The target is a DUF86 domain-containing protein from Eubacteriales.

Target sequence: MSKLEQSLRKLRELSGVSLDDYIKSEAIQDRIERNLQIAAQACIDIGSYVIADREYRTPSGYGDIFKILHEEGLLPSELAGAMKQAAGFRNILVHDYLDVDPEIVYESLSKVDDFRRFAEFVITWL

Starting nanobody, numbered sequentially along the chain: DVQLQASGGGSVQAGGSLRLSCVASQNIERFPLMGWYRQVPGSQRERVALIFKDQTNYAGSVEGRFTISRDNAKNSIYLQMNNLKPEDSAVYYCRANSWGGYWGQGTQVTVSS

All structures are computed, and the effect of each mutation is inferred from prediction rather than measured.

The first variant carries Gln55Arg in the nanobody's CDR2, where the glutamine rests against target Leu19 and hydrogen bonds to its backbone. In the prediction, the change seems to hurt. No reliable complex emerges, perhaps because the longer, charged arginine cannot reproduce the glutamine's fit.

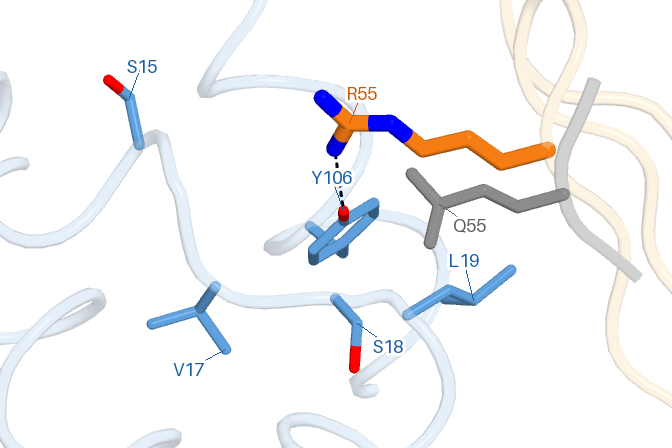
Gln55Arg near target Ser18, Leu19 and Tyr106, with the old side chain gray, the new one orange and target residues blue. Each close-up shows one of several predicted models, with close polar atoms joined by dashes; the text goes by what most predictions agree on, which may be fewer bonds.

Leu33His alters a CDR1 leucine that lies against target Glu103 and Glu107. The predicted association is disfavored relative to the starting design. The binder's placement becomes uncertain; a polar ring may be a poor substitute for leucine against the aliphatic stems of these glutamates.

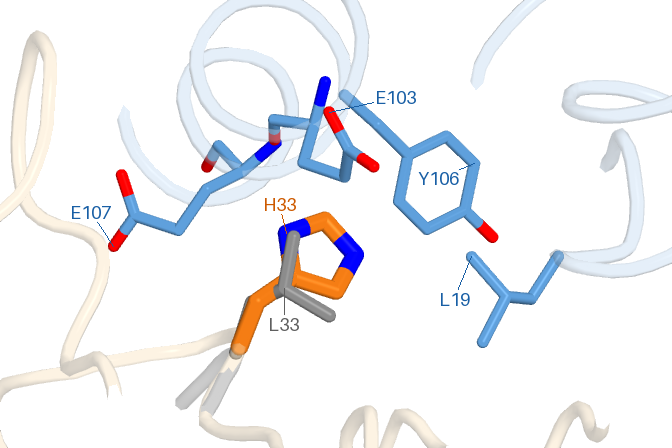
Leu33His, overlaid on the earlier pose, with target Glu103, Tyr106 and Glu107.

Gln55Ser puts a small hydroxyl side chain in place of the glutamine that contacts target Leu19. This binder is expected to bind less tightly. Its pose is unresolved, and serine may be too short to reach the target backbone. Neither replacement at position 55 is kept.

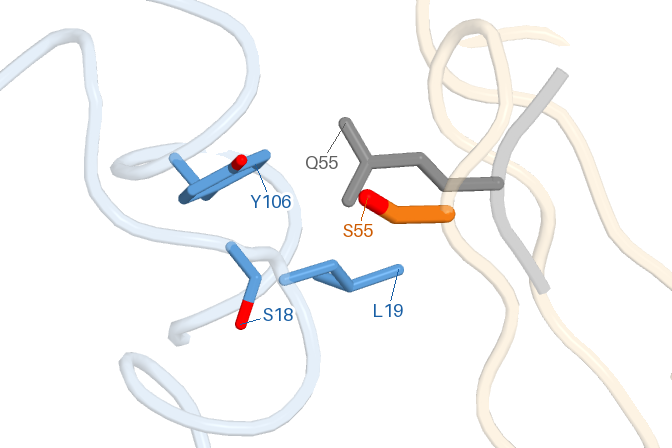
Gln55Ser with target Ser18, Leu19 and Tyr106.

Gly101Ser changes a CDR3 glycine that only grazes target Ile104. Relative to the starting design, it makes a better predicted binder and is carried forward. The serine brushes target Asp101 and Ile104, while binder Arg95 gains a salt bridge to Glu103 and binder Asn97 stops packing against that glutamate. With so little direct contact, the benefit may come from a subtly reshaped loop.

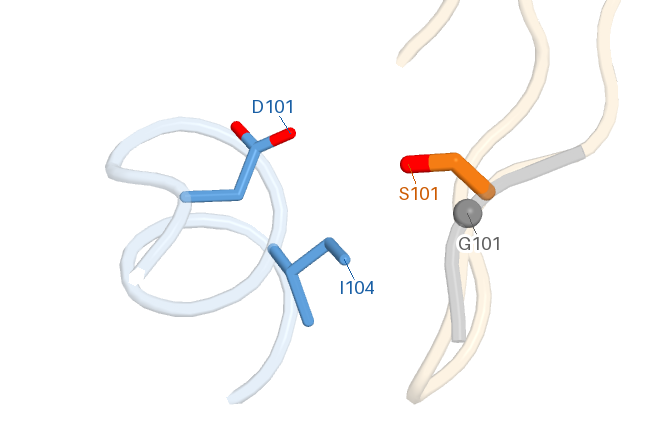
Gly101Ser with target Asp101 and Ile104.

Leu33Ala shortens the leucine that meets target Glu103 and Glu107. The variant is a much weaker predicted hit than the best design so far. It has no dependable docking position, plausibly because a methyl group leaves the leucine's space unfilled.

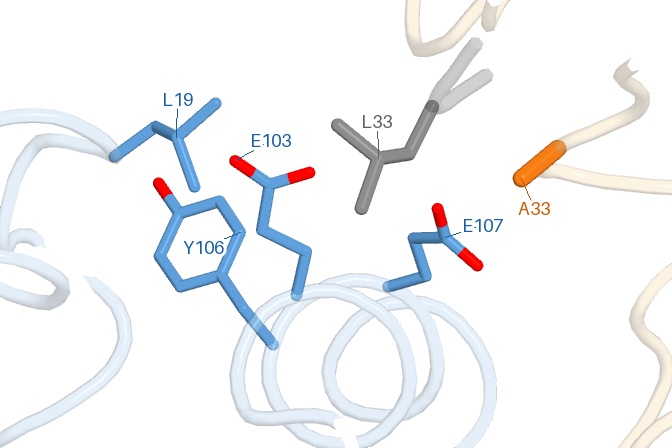
Leu33Ala with target Glu103, Tyr106 and Glu107.

Trp99Val replaces the CDR3 tryptophan that nestles among target Leu36, Gln85, Ala86, Phe89, Ser108, Lys111 and Phe115. The change seems to hurt the modelled binding badly. No convincing complex forms. Valine is hydrophobic but probably far too small to fill this largely nonpolar pocket.

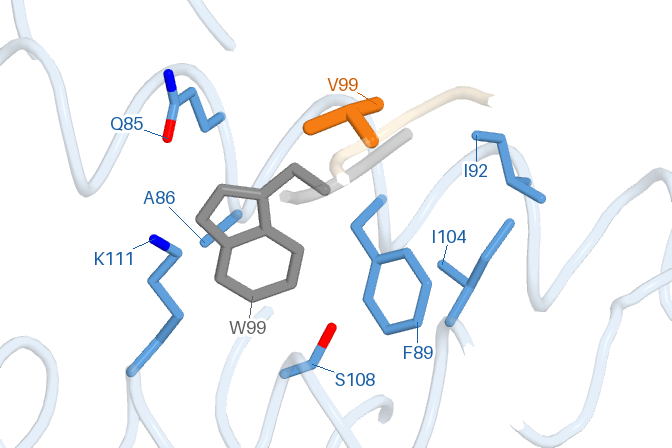
Trp99Val with target Gln85, Ala86, Phe89, Ser108 and Lys111.

Trp99Gly removes the same pocket-filling side chain entirely. The computed association is strongly disfavored relative to the best design so far. The pose is again undefined, consistent with the indole ring serving as an anchor.

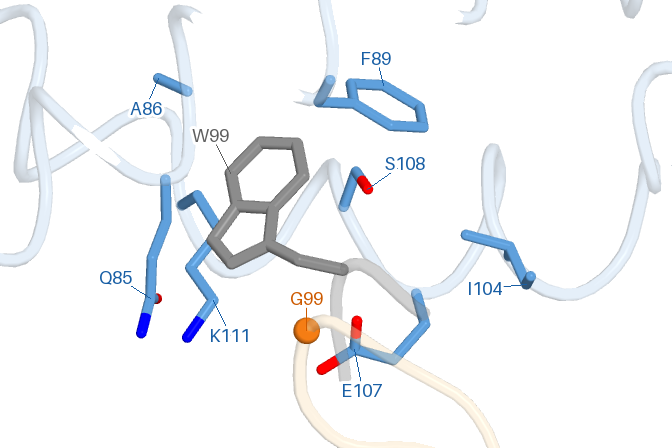
Trp99Gly with target Ala86, Phe89, Ser108 and Lys111.

The next variant combines Phe52Pro and Arg95Phe. In CDR2, Phe52 leans on target Tyr106; in CDR3, Arg95 forms salt bridges with target Asp101 and Glu103. The binder is expected to bind far less tightly, and it cannot be placed with confidence. Losing either the aromatic contact or the charge pairing could be responsible.

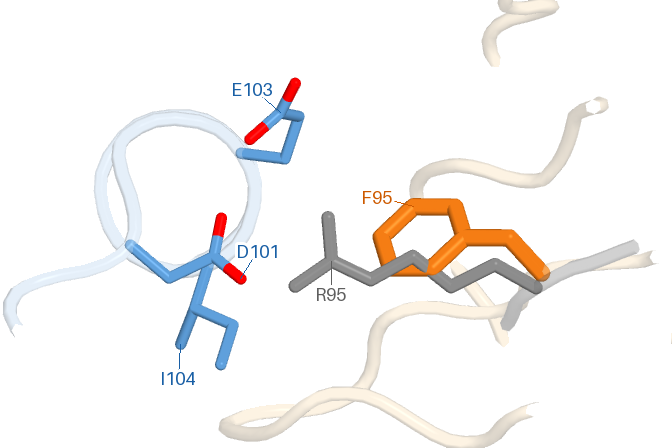
Arg95Phe, overlaid on the earlier pose, with target Asp101, Glu103 and Ile104.

Asn57Lys changes a CDR2 asparagine that touches target Leu19 and Ile23 and hydrogen bonds to Asp20. It makes a much poorer predicted binder than the best design so far, with no trustworthy pose. Although lysine complements the aspartate's charge, the site may need a short polar group at just the right distance.

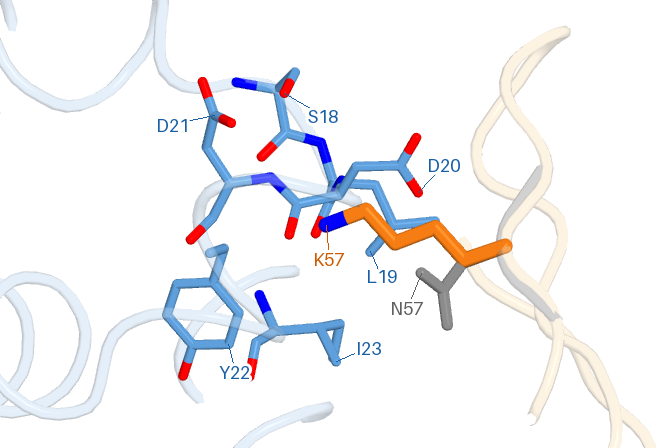
Asn57Lys, overlaid on the earlier pose, with target Leu19, Asp20 and Ile23.

Gly100Arg adds a long, charged side chain at a CDR3 position that only skims target Ile104. The variant is a stronger predicted hit and becomes the best design so far. The arginine likewise only skims Ile104. Elsewhere, binder Gln55 gains contact with target Ser18 and binder Asn97 with Glu107, while framework Arg47 loses its contact with Ile23 and its salt bridge to Glu103. These shifts do not clearly explain the gain.

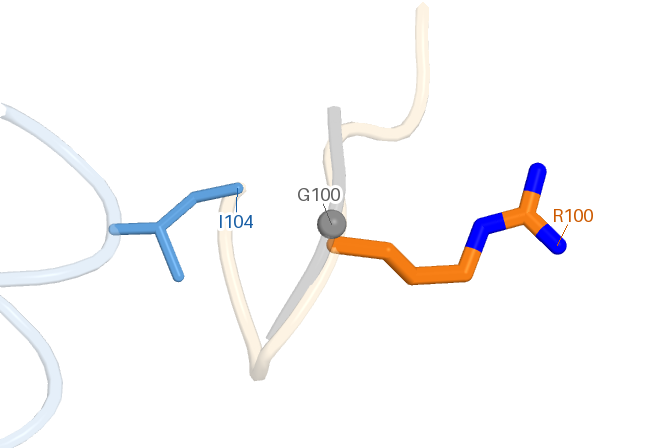
Gly100Arg with target Ile104.

Asn97Ile replaces a CDR3 asparagine that hydrogen bonds to target Glu103 and lies against Glu107. The change seems to help in the prediction and is retained. Isoleucine fits against Glu103, Ile104 and Glu107; the backbone of binder Trp99 gains a hydrogen bond to Glu107, and binder Arg47 returns to Ile23. Despite its charges, this helix face appears to reward nonpolar contact with Ile104 and the glutamate stems.

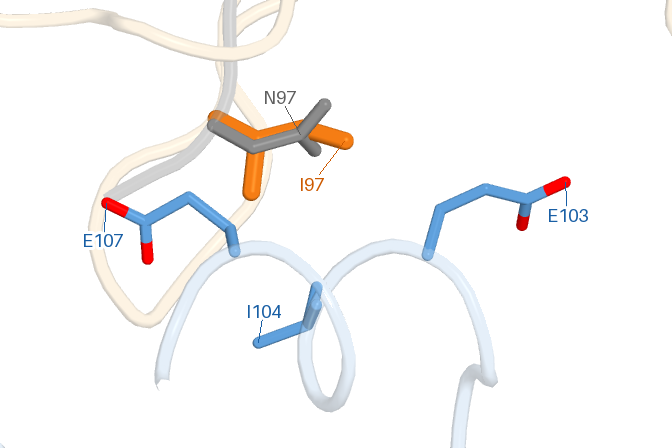
Asn97Ile with target Glu103, Ile104 and Glu107.

Ile97Glu places an acid where the new isoleucine meets target Glu103, Ile104 and Glu107. The predicted association is strongly disfavored relative to the best design so far. No settled pose results, probably because the carboxylate sacrifices hydrophobic contact and is repelled by the flanking glutamates.

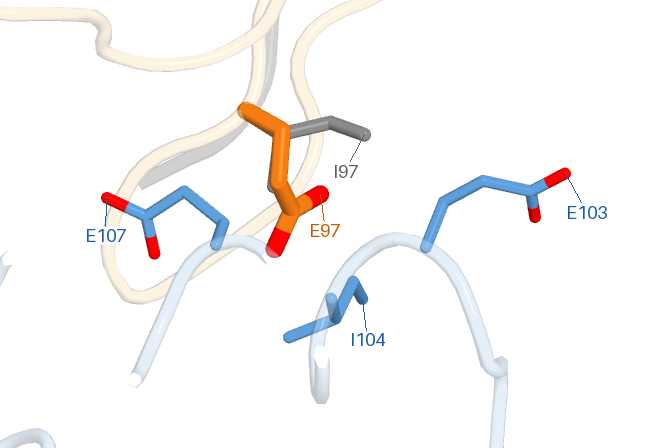
Ile97Glu, overlaid on the earlier pose, with target Glu103, Ile104 and Glu107.

Pro32Leu and Leu50Met are introduced together. Pro32 in CDR1 sits against target Ser110, and Leu50 in CDR2 against target Leu19 and Glu103. The binder is expected to bind much less tightly. Both new residues keep those contacts, and methionine also reaches Ile23, but binder Arg47 loses Ile23 and binder Trp99 loses Leu36 and Phe115. The longer side chains may unseat the tryptophan, though neither can be singled out.

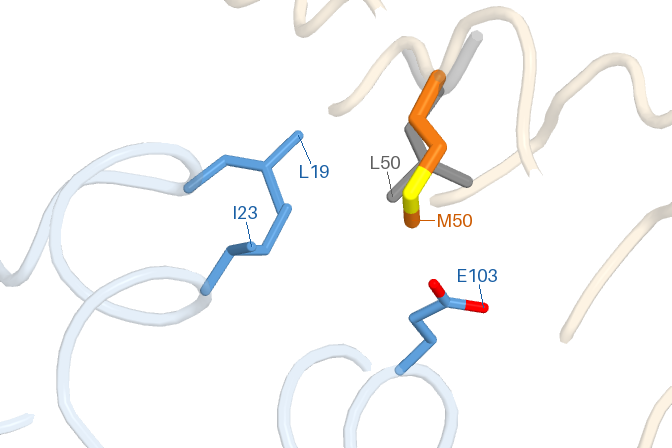
Leu50Met with target Leu19, Ile23 and Glu103.

Pro32Gly with Leu50Val instead shrinks the same two residues, which contact target Ser110 and the Leu19/Glu103 patch, respectively. The pair makes a better predicted binder than the best design so far, and both are carried forward. The Gly32 backbone hydrogen bonds to target Glu107, while Val50 only brushes Leu19. Binder Arg30 gains a backbone hydrogen bond to Lys111, Phe52 gains contact with Glu107, and Arg47 moves from Ile23 to Leu19. Binder Leu33 loses Glu103, and Gln55 loses its hydrogen bond to Leu19. Less bulk may let CDR1 settle against the helix, but the credit belongs to the pair.

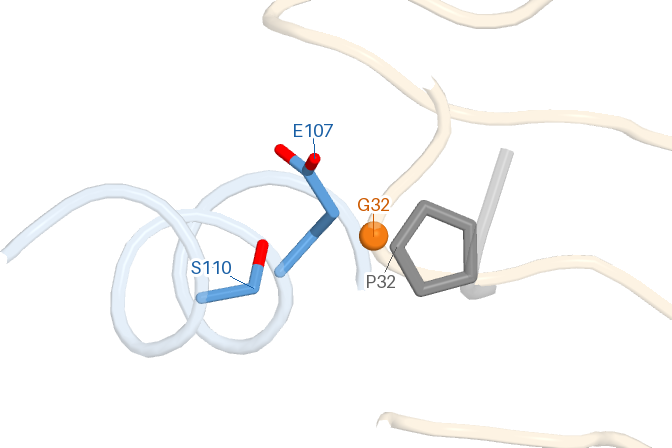
Pro32Gly with target Glu107 and Ser110.

Asp54Glu lengthens a CDR2 residue that has no consistent contact with the target. The variant is a comparable predicted hit to the best design so far and is not adopted. The glutamate also stays clear of the target, which likely explains the indifference.

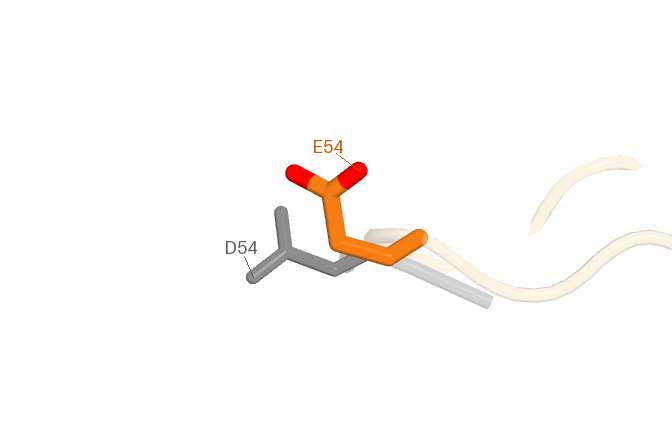
Asp54Glu, with no target residue close enough to be drawn.

Gly32Ser accompanies Phe52Leu. The glycine's backbone bonds to target Glu107, and the phenylalanine spans target Tyr106, Glu107, Leu109 and Ser110. Together the changes seem to hurt the modelled binding severely. Serine touches Glu107 and hydrogen bonds to it and Ser110, but leucine retains only Tyr106. The new polar contacts may not compensate for the lost aromatic surface, although the effects are not separated.

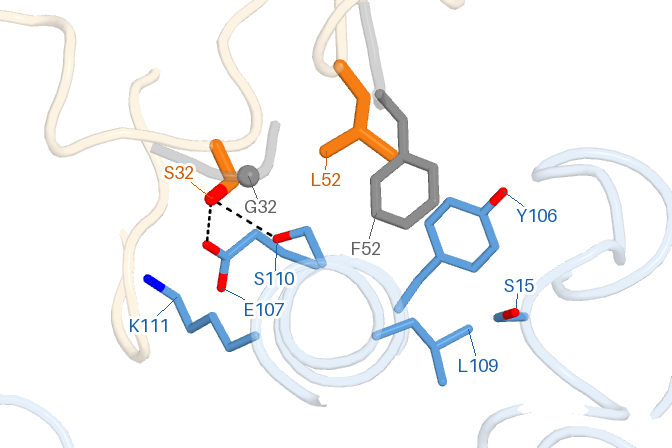
Gly32Ser and Phe52Leu with target Tyr106, Glu107, Leu109 and Ser110.

Gly32Pro and Leu33Phe alter neighboring CDR1 residues that meet target Glu107 through a backbone hydrogen bond and side-chain contact, respectively. The computed association is disfavored relative to the best design so far. Proline rests on Glu107 and Ser110, and phenylalanine reaches Leu19, Glu103, Tyr106 and Glu107. However, binder Arg30 loses its bond to Lys111 and Phe52 loses Leu109. Proline has no backbone NH to donate, and either ring may displace the loop.

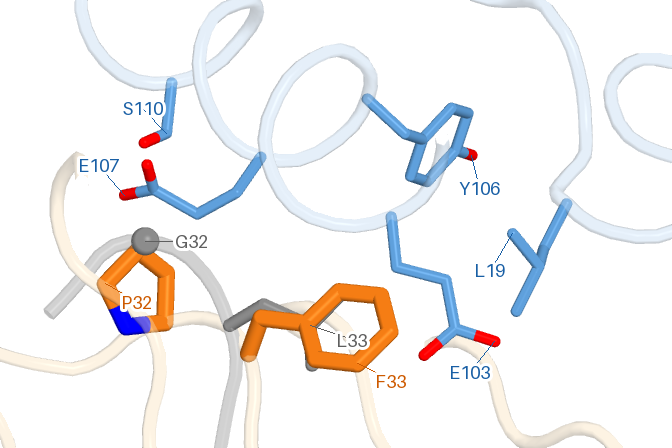
Gly32Pro and Leu33Phe with target Leu19, Glu103, Tyr106, Glu107 and Ser110.

Tyr102Pro changes a CDR3 tyrosine with no persistent target contact. The binder is expected to bind far less tightly, and its placement is uncertain. Contacts do not explain this; proline may distort the loop that presents Trp99.

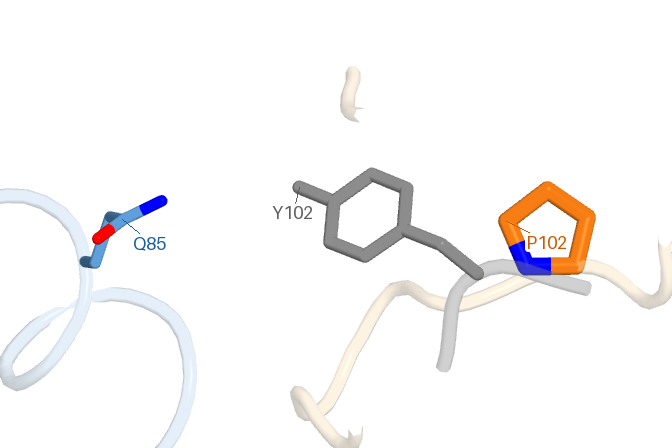
Tyr102Pro, overlaid on the earlier pose, with target Gln85.

Gly32Gln is paired with Trp99Leu. Both original residues hydrogen bond to target Glu107 through their backbones, and the tryptophan fills the pocket around target Phe89. The pair makes a much poorer predicted binder than the best design so far, without a credible pose. An underfilled pocket would agree with the valine and glycine variants, but glutamine may also contribute.

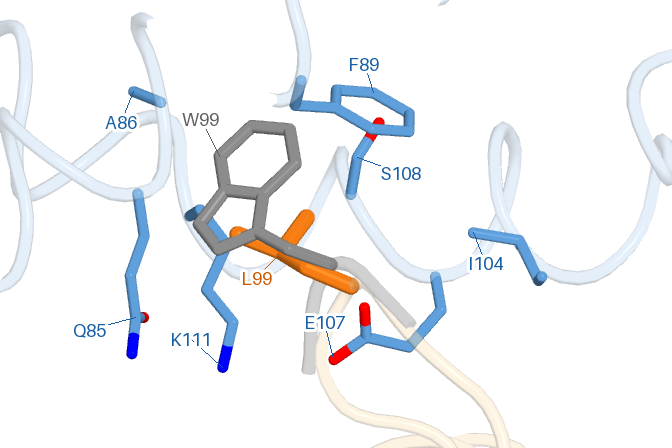
Trp99Leu with target Ala86, Phe89, Ser108 and Lys111.

The best design overall carries Pro32Gly, Leu50Val, Asn97Ile, Gly100Arg and Gly101Ser. It has a confidently modelled interface and is predicted to bind far better than the starting nanobody.

Final sequence: DVQLQASGGGSVQAGGSLRLSCVASQNIERFGLMGWYRQVPGSQRERVAVIFKDQTNYAGSVEGRFTISRDNAKNSIYLQMNNLKPEDSAVYYCRAISWRSYWGQGTQVTVSS

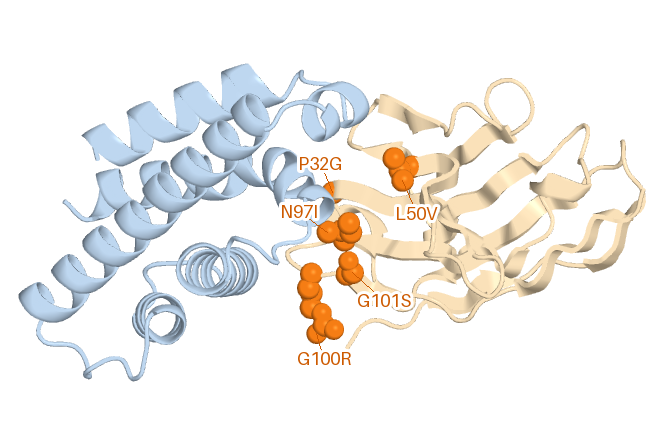
The final complex, with the target pale blue, the binder pale orange and side chains that differ from the start as orange spheres.

For this target, the predictions favor a large aromatic anchor, binder Trp99, in the pocket lined by Leu36, Ala86, Phe89 and Phe115. Along the target helix from Glu103 to Lys111, they favor nonpolar side chains: isoleucine at binder position 97, leucine at 33 and, on evidence from paired mutations, phenylalanine at 52. Polar contacts surround these. Binder Arg95 pairs with target Asp101 and Glu103, Arg47 with Asp20 and Glu103, while Tyr37, Asn57 and Ser98 hydrogen bond to Glu103, Asp20 and Lys111, respectively.

The predictions also favor glycine at binder position 32 together with valine at 50, a combination that brings the CDR1 backbone to target Glu107 and Lys111, and serine at 101 and arginine at 100 on the margin. They disfavor shrinking Trp99, an acid at 97, histidine or alanine at 33, arginine or serine at 55, lysine at 57 and proline at 102.